Tuning a nanobody against a mango phloem protein

The target is PHLOEM PROTEIN 2-LIKE A1-like from Mangifera indica, possibly just one domain of it: MATAQVQLPHDLQAVLKGGDPQIHASFDCLNEQRKGRKVIRARELTIFQGDDPSCWKWIFMPDTNGARVEVAESLEIDVLDVCKKFPVQQLTPSKYHLVYFVLRMEDTAFGFEGHPVTFKLLVPGQKPIERKQDLSKLPRKTWAVVPVGTFYGDPGMAGELKISMSEHGAQSKGGLIVNKLVILPLEEE

The starting nanobody, numbered sequentially along its chain: QVQLQESGGGVVGPGGSLRLACAFSGRRFRDYIVAWFRQTPGEERDFVAAILIILGSTSYGDFVEGRFTITRDNAKNTVNLQMNFLKPEDTADYYCAAVSIFDLFDGKGYWGQGTQVTVSS

Backbone model:
């Protein structure tokens, strides 16, 4: 009998989302030393209006490993648009890769409920990956790993990955902090 | 469509051991967190253990107290729960559950049909 899709059990949800945020922080921290891991800092991302101090402030905060890093906090924005183009030649070839953002929602975050953010991963020659996530569902005041997608690093691949998160609705929003984008090569089975 | 099939339940005396298995199919195994829950009649399901398949990292419920070990077998798309030093309080239906790492915050997951564990005194 096929397993029906059901509401996530509250205990699993608590372990993974709100009751044990260590899984998110530990996931990123435990993979810090993984060979071929690529970290794109917030300053290396293209953030729409990121240099406008009425829209974004740039602050230093502890990373998942405790080191202080510069991150971008949205103040009051109408458009969320964050992207990065990443050369495929810098990837570890012949491995699957996981792409994720590390994000944080402040207690004072607003405007995200009911307005899912669209995450995209465009891999040269492969089907685009698109996921939506309502960021109001993230645990607050802790770093959250938000996956974008996985892909295989074909050795013959050329061009650039295009990775983005966006929400272009008219409603004012803020209190999202963007830490980094990570491209993580996975070990073969 | 994800399908989960539990096996390995049975009857054992106090202090005994059992090994449960959860066979996963239908989607890419590595994209999932797989977990065990247990339920006694009239109660809500209790979290037992979880494993993040892509990395092998694990988490356990407090009542496990080091007695259970969750592992993955990527070659067989199977998650195992080794249960040692079983107590009558461990008597329950044990359910396998899975959620894609891409659906973590949206409350969507899959359940198996369960396997009964009975620890008789």
């Amino acid at each position: 009998m096929a397993t029906a899709q059901v509401q996530l059990p509250h205990d699993l949800q608590a372990v993974l989302k709100g009751g044990d945020p260590q899984i998110h922080a530990s996931f990123d921290c435990l993979n810090e030393q993984r060979k071929g891991r690529k970290v794109i800092r917030a300053r290396e991302l293209t953030i729409f209006q990121g240099d406008d101090p009425s829209c974004w402030k740039w602050i230093f905060m502890p990373d998942t490993n405790g080191a202080r890093v510069e991150v971008a906090e949205s103040l009051e924005i109408d458009v969320l648009d964050v992207c990065k183009k990443f050369p495929v030649q810098q990837l570890t070839p012949s491995k699957y890769h996981l792409v994720y953002f590390v994000l944080r929602m402040e207690d004072t975050a607003f405007g995200f409920e009911g307005h899912p953010v669209t995450f995209k991963l465009l891999v040269p020659g492969q089907k685009p990956i698109e996921r939506k996530q309502d960021l109001s569902k993230l645990p607050r005041k802790t770093w959250a790993v938000v996956p974008v997608g996985t892909f295989y690093g074909d050795p013959g691949m050329a061009g650039e990955l295009k990775i983005s998160m966006s929400e272009h609705g008219a409603q004012s929003k803020g209190g999202l902090i963007v830490n980094k984008l990570v491209i993580l090569p996975l070990e073969e089975e | 469509q994800v399908q989960l099939q539990e096996s390995g339940g049975g009857v054992v005396g106090p202090g005994g051991s059992l090994r449960l298995a959860c066979a996963f199919s239908g989607r890419r195994f590595r994209d999932y967190i797989v977990a065990w829950f247990r339920q006694t009649p009239g109660e809500e399901r209790d979290f037992v253990a979880a494993i993040l398949i892509i990395l092998g990292s694990t988490s356990y419920g407090d009542f496990v107290e080091g007695r259970f070990t969750i592992t993955r077998d990527n070659a067989k798309n199977t998650v195992n729960l080794q249960m040692n030093f079983l107590k009558p309080e461990d008597t329950a239906d044990y359910y396998c559950a899975a959620v894609s790492i891409f659906d973590l915050f949206d409350g969507k997951g899959y359940w198996g049909q369960g396997t009964q564990v009975t620890v008789s005194s």

The site spans target helices, strands and loops. The binder's CDR2 loop meets target F27, L98 and L186, while CDR3 reaches from target P147 to H24 and K137. All structures and binding effects here are predicted, and they may be mistaken. Mutations are always in the binder, and each mutant is compared with the template, the best design so far.

Problem: Tell me whether F to N at position 102, F to D at 105, D to R at 106 and G to H at 109 affect binding. F102 lies against target P147, F105 against L138 and P139, and D106 pairs with K137. G109 has no steady partner.

Solution: They seem to: predicted binding weakens sharply, with no reliable placement on the target. Losing both rings and putting a positive charge near target K137 could each contribute.

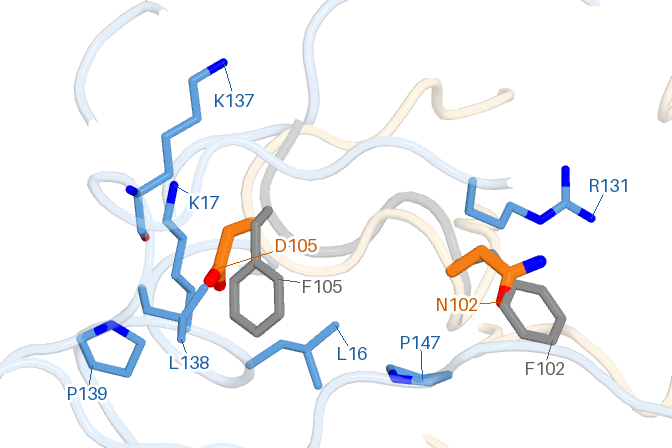
F to D at 105 and F to N at 102 on the template's pose near target K137 and P147, with old side chains gray, new ones orange and target residues blue. Dashes in these pictures mark polar contacts in a single prediction; the discussion ignores those that don't recur across predictions.

Problem: Would R to K at position 30 and F to G at 102 improve the binder? R30 rests on target Y96, and F102 on R131, P147 and G149.

Solution: Probably not; it looks far worse and finds no clear pose. Glycine leaves nothing to cover the patch around target P147, a likelier cause than the conservative change at 30.

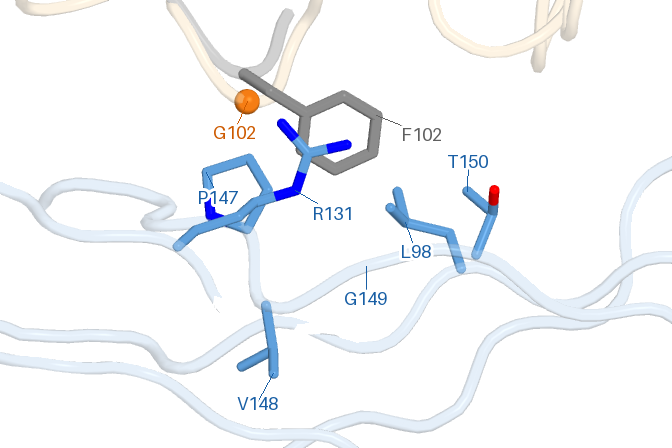
F to G at 102, near target R131, P147 and G149.

Problem: Is binding worse or better with L to D at position 55, I to V at 101, L to M at 104 and G to A at 109? Only L55 has a substantial contact, with target F27.

Solution: Much worse, in the prediction, and the docking is uncertain. A charged aspartate is probably a poor neighbor for that greasy ring.

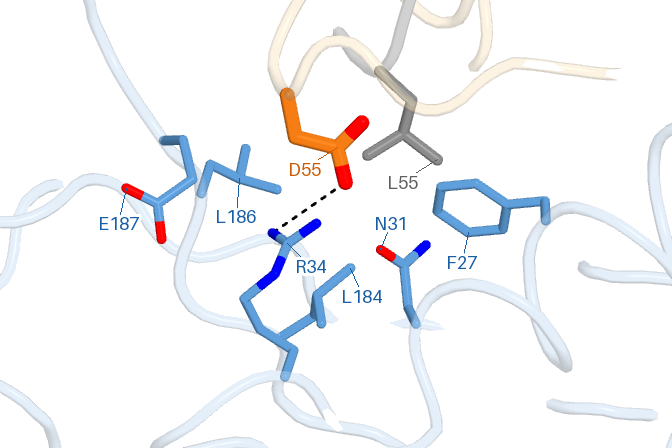
L to D at 55, near target F27 and L184.

Problem: Tell me whether R to Y at position 30, D to N at 31, I to Y at 101 and F to L at 105 matter. R30 meets target Y96, D31 and I101 graze T150 and P147 respectively, and F105 sits among H24, L138 and P139.

Solution: They seem to: modelled binding falls steeply, without a trustworthy pose. Leucine may be too small for 105, and tyrosine may crowd 101.

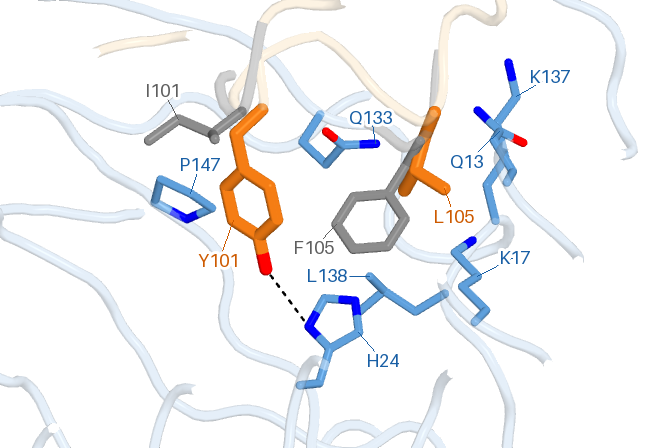
F to L at 105 and I to Y at 101, near target H24, L138 and P147.

Problem: Would R to F at position 28 and L to Q at 55 help? R28 hydrogen-bonds to target T150, and L55 touches F27.

Solution: Probably not; it looks far worse, and its placement is unclear. Phenylalanine cannot make that side-chain bond, and glutamine offers target F27 a more polar surface. Either could hurt.

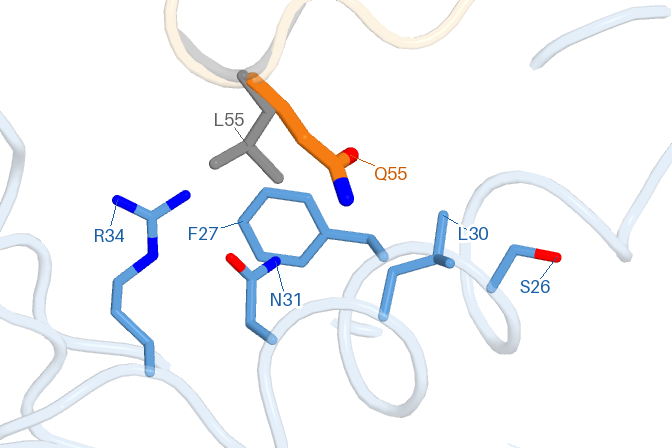
L to Q at 55 on the template's pose, near target F27 and L30.

Problem: Is binding worse or better with R to I at position 30, D to K at 31, A to V at 50 and D to Y at 106? R30 meets target Y96 and D106 pairs with K137, while D31 and A50 make only glancing contact.

Solution: Far worse, as computed. With no dependable pose, the contacts cannot tell us why.

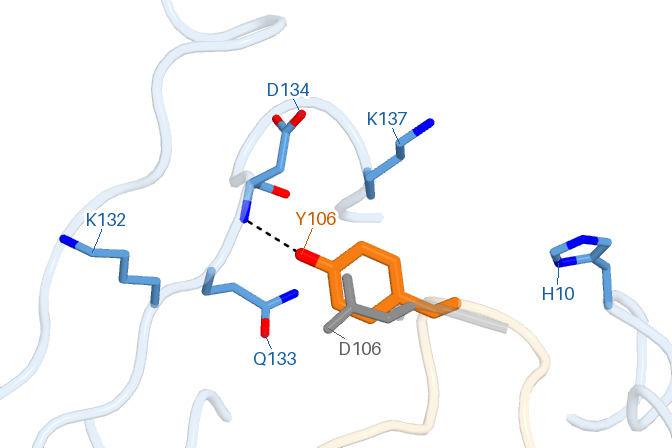
D to Y at 106, near target Q133 and K137.

Problem: Tell me whether S to N at position 59 and F to Y at 105 affect binding. S59 has no steady partner, and F105 nestles among target H24, Q133, K137, L138 and P139.

Solution: They seem to: predicted binding improves, and this becomes the template. The pose shifts, and N59 brushes target D20. Y105 keeps the ring's contacts and hydrogen-bonds to the backbone of target V145. Its added hydroxyl plausibly helps, though neither mutation is tested alone.

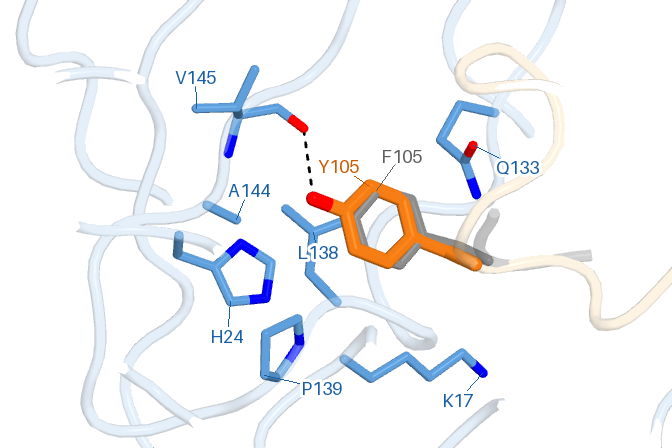
F to Y at 105, near target H24, P139 and V145.

Problem: Would L to P at position 52 and I to W at 54 make a better binder? L52 touches target F27, and I54 touches L98 and L186.

Solution: Probably not; it looks worse. P52 still meets target F27, while W54 trades L98 for F27. Tryptophan may fit the leucine patch poorly, or proline may strain the loop.

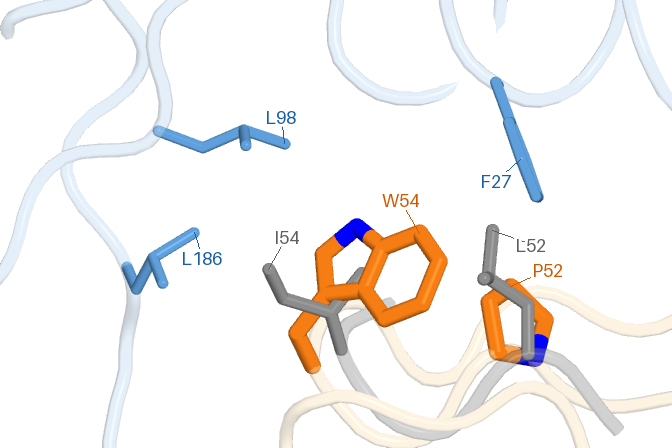
I to W at 54 and L to P at 52, near target F27, L98 and L186.

Problem: Is binding worse or better with S to I at position 57 and G to P at 109? S57 just reaches target L30, and G109 skims Q5, V6 and L8.

Solution: Better, by prediction, so both mutations join the template. In a shifted pose, I57 lies along target S26, F27 and L30, and P109 meets L12. Both probably help by covering hydrophobic helix surface.

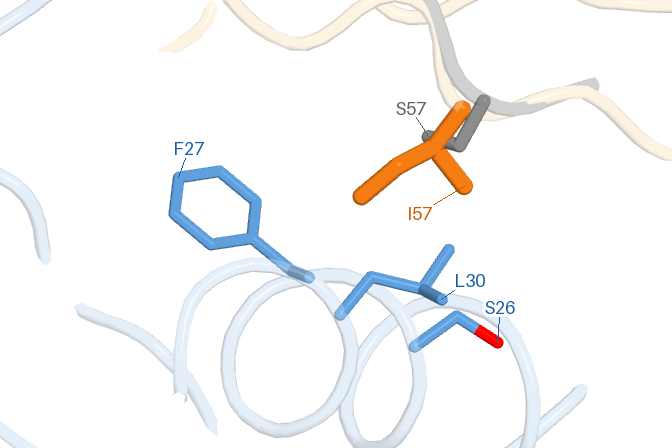
S to I at 57, near target S26, F27 and L30.

Problem: Tell me whether L to S at position 104 and D to K at 106 change binding. L104 grazes target K17 and V145, and D106 now hydrogen-bonds to Q133.

Solution: They seem to: predicted binding weakens greatly. S104 has no steady contact and K106 loses the bond. As the pose moves, binder F102 also loses a backbone bond to target R131. Nearby target K132 and K137 may repel the new lysine.

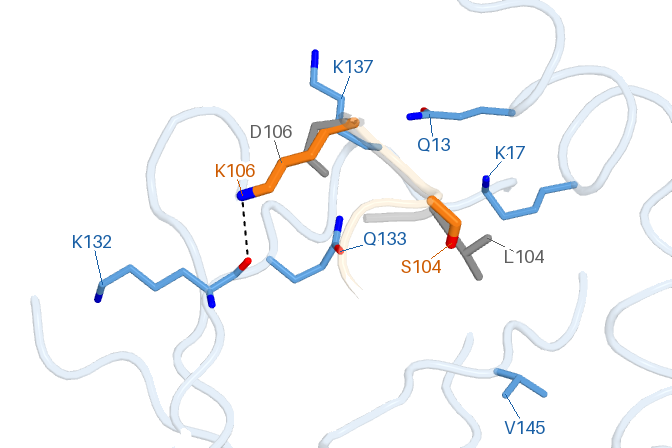
L to S at 104 and D to K at 106, near target K17, K132 and Q133.

Problem: Would L to Y at position 55 and I to T at 101 help? L55 now touches target F27 and L184, with a backbone bond to R34, and I101 rests on P147.

Solution: Probably not; it looks far worse and has no settled pose. Tyrosine may be too bulky at 55, and threonine covers less hydrophobic surface.

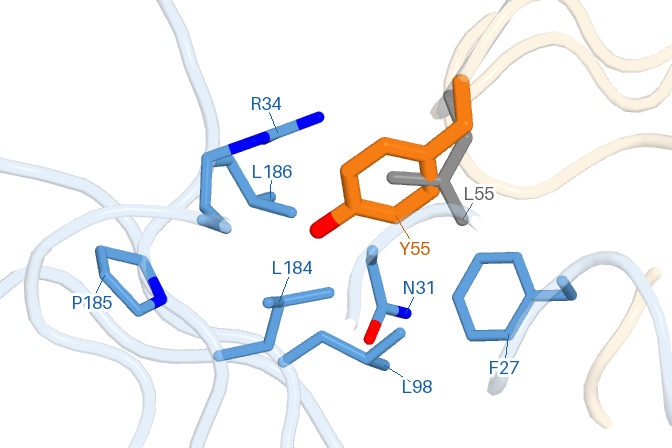
L to Y at 55, near target F27, R34 and L184.

Problem: Is binding worse or better with I to Q at position 54 and I to N at 57? I54 meets target L98 and L186, and I57 meets S26, F27 and L30.

Solution: Much worse, computationally. The pose shifts, Q54 keeps only target L186, and N57 keeps only L30. Polar amides seem ill suited to this oily surface.

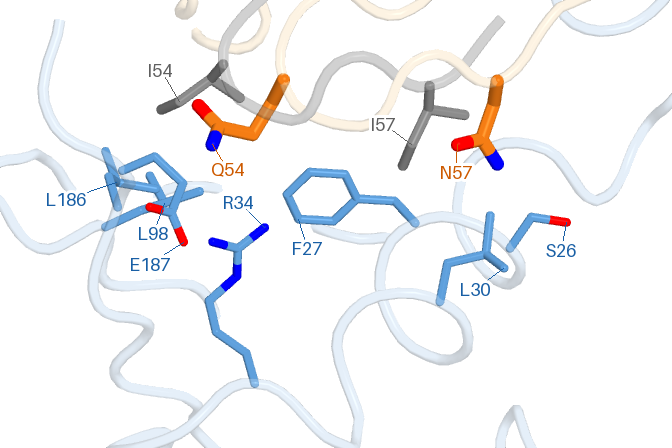
I to N at 57 and I to Q at 54, near target F27, L30 and L186.

Problem: Tell me whether R to K at position 30, I to T at both 54 and 101, and P to T at 109 matter. In order, the old residues touch target Y96, L98 and L186, P147, and L12.

Solution: They seem to: expected binding drops steeply, and the docking is unreliable. The threonines put hydroxyls at hydrophobic contacts, which probably adds up.

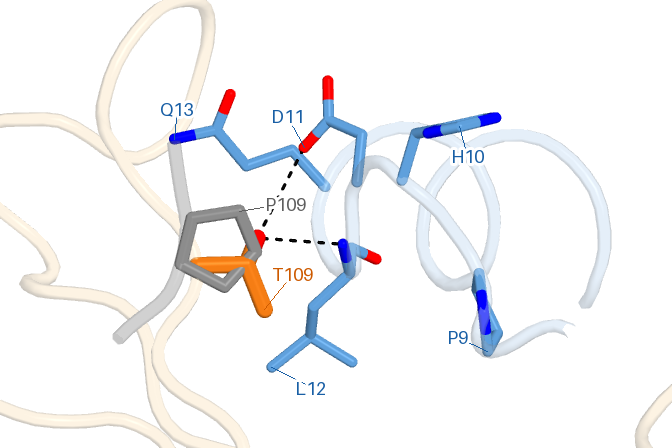
P to T at 109, near target D11, L12 and Q13.

Problem: Would L to E at position 55 and Y to N at 105 improve things? L55 touches target F27 and L184, while Y105 lies against L138 and P139 and bonds to V145.

Solution: Probably not; it looks far worse, with no credible pose. Glutamate brings charge to a greasy patch, and asparagine likely lacks tyrosine's reach.

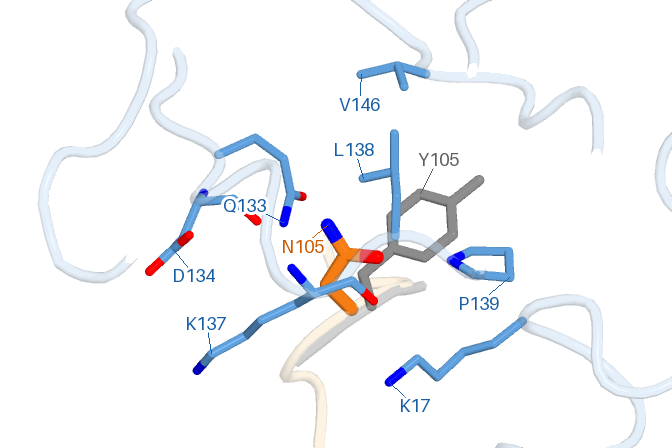
Y to N at 105 on the template's pose, near target K137, L138 and P139.

Problem: Is binding worse or better with L to F at position 55, N to W at 59, D to T at 103 and Y to S at 105? L55 meets target F27, N59 bonds to D20, D103 grazes R131, and Y105 bonds to V145.

Solution: Far worse, in the model, and the placement is doubtful. Removing the ring at 105 is one suspect, and added bulk in CDR2 is another.

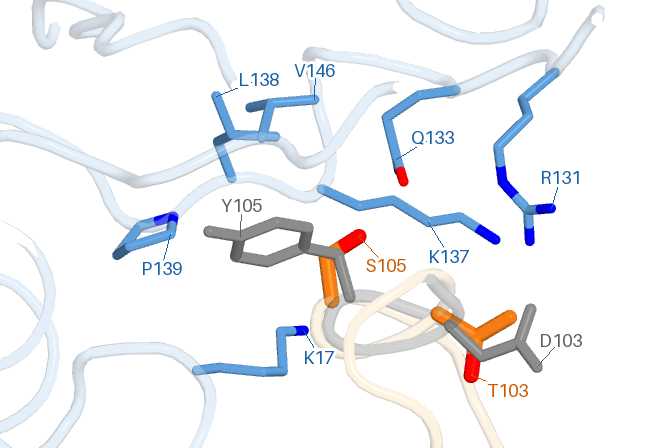
Y to S at 105 and D to T at 103 on the template's pose, near target R131 and L138.

Problem: Tell me whether L to W at position 52, I to V at 53, S to N at 100 and D to S at 106 affect binding. L52 touches target F27 and D106 bonds to Q133. The others have no steady partner.

Solution: They seem to: predicted binding improves, and all four enter the template. W52 spans target I23, F27 and V145, and binder I54 and L55 gain contacts, though some others lapse. V53 and N100 stay out of contact, and S106 gives up the bond. The broad tryptophan ring is the likeliest contributor, though it is not isolated.

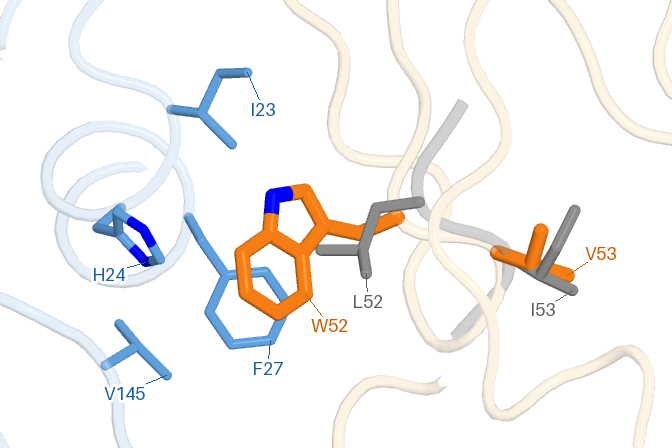
L to W at 52 and I to V at 53, near target I23, F27 and V145.

Problem: Would I to L at position 57 and F to Y at 102 help? I57 touches target F27 and L30, and F102 covers L98, R131 and P147 through G149.

Solution: Probably not; it looks worse. L57 keeps the same partners, but Y102 loses target L98 and binder W52 loses V145. A hydroxyl at 102 may lack a partner, unlike the one at 105.

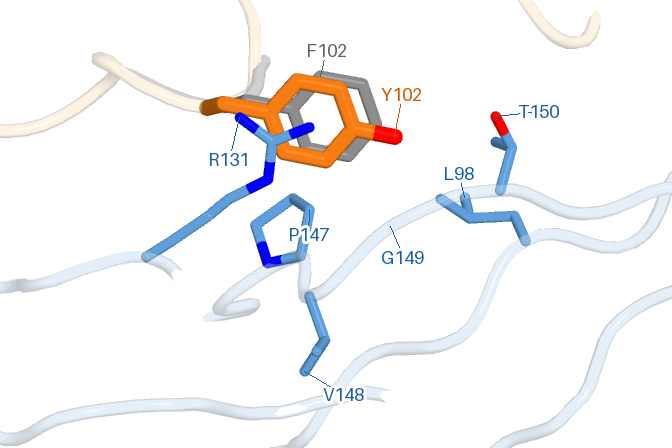
F to Y at 102, near target L98, R131 and P147.

Problem: Is binding worse or better with L to F at position 55, I to F at 57, A to S at 98 and S to G at 106? L55 touches target F27, N31, R34, L184 and L186, and I57 touches F27 and L30. A98 and S106 make only light contact.

Solution: Much worse, as predicted. F57 gains target I23 and S26, but F55 loses L184 and L186. The pose shifts, and binder W52 loses target V145. The extra rings may crowd CDR2 out of position.

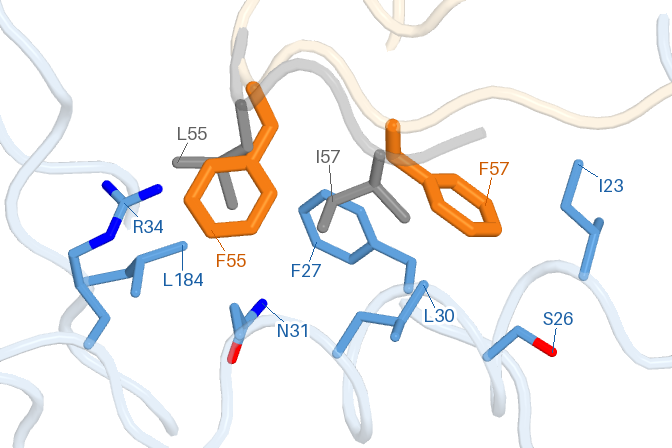
L to F at 55 and I to F at 57, near target I23, F27 and L184.

The best design overall is the last template, which carries N59, Y105, I57, P109, W52, V53, N100 and S106. It has a confidently modelled interface and is predicted to bind far better than the start: QVQLQESGGGVVGPGGSLRLACAFSGRRFRDYIVAWFRQTPGEERDFVAAIWVILGITNYGDFVEGRFTITRDNAKNTVNLQMNFLKPEDTADYYCAAVNIFDLYSGKPYWGQGTQVTVSS

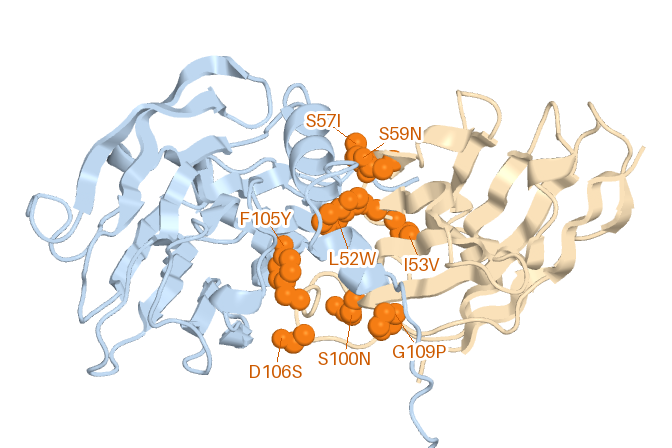
The whole complex, with the target pale blue, the binder pale orange and the changed side chains as orange spheres.

Because the mutations come in groups, the lessons for single positions are inferences. The predictions favor a fitted hydrophobic cluster around target F27: a broad tryptophan at binder position 52, with aliphatic I54, L55 and I57. In CDR3 they favor I101 and F102 over target P147, a tyrosine at 105 that reaches the backbone of target V145, and a proline at 109 against target L12. Binder R30 stays on target Y96, N59 bonds to target S26, and small, polar serine is tolerated at 106.

The predictions disfavor polar or charged side chains at 54, 55 and 57, and aromatic rings there fare poorly too. They also argue against losing the ring at 102 or 105, and against a positive charge at 106 near target K137.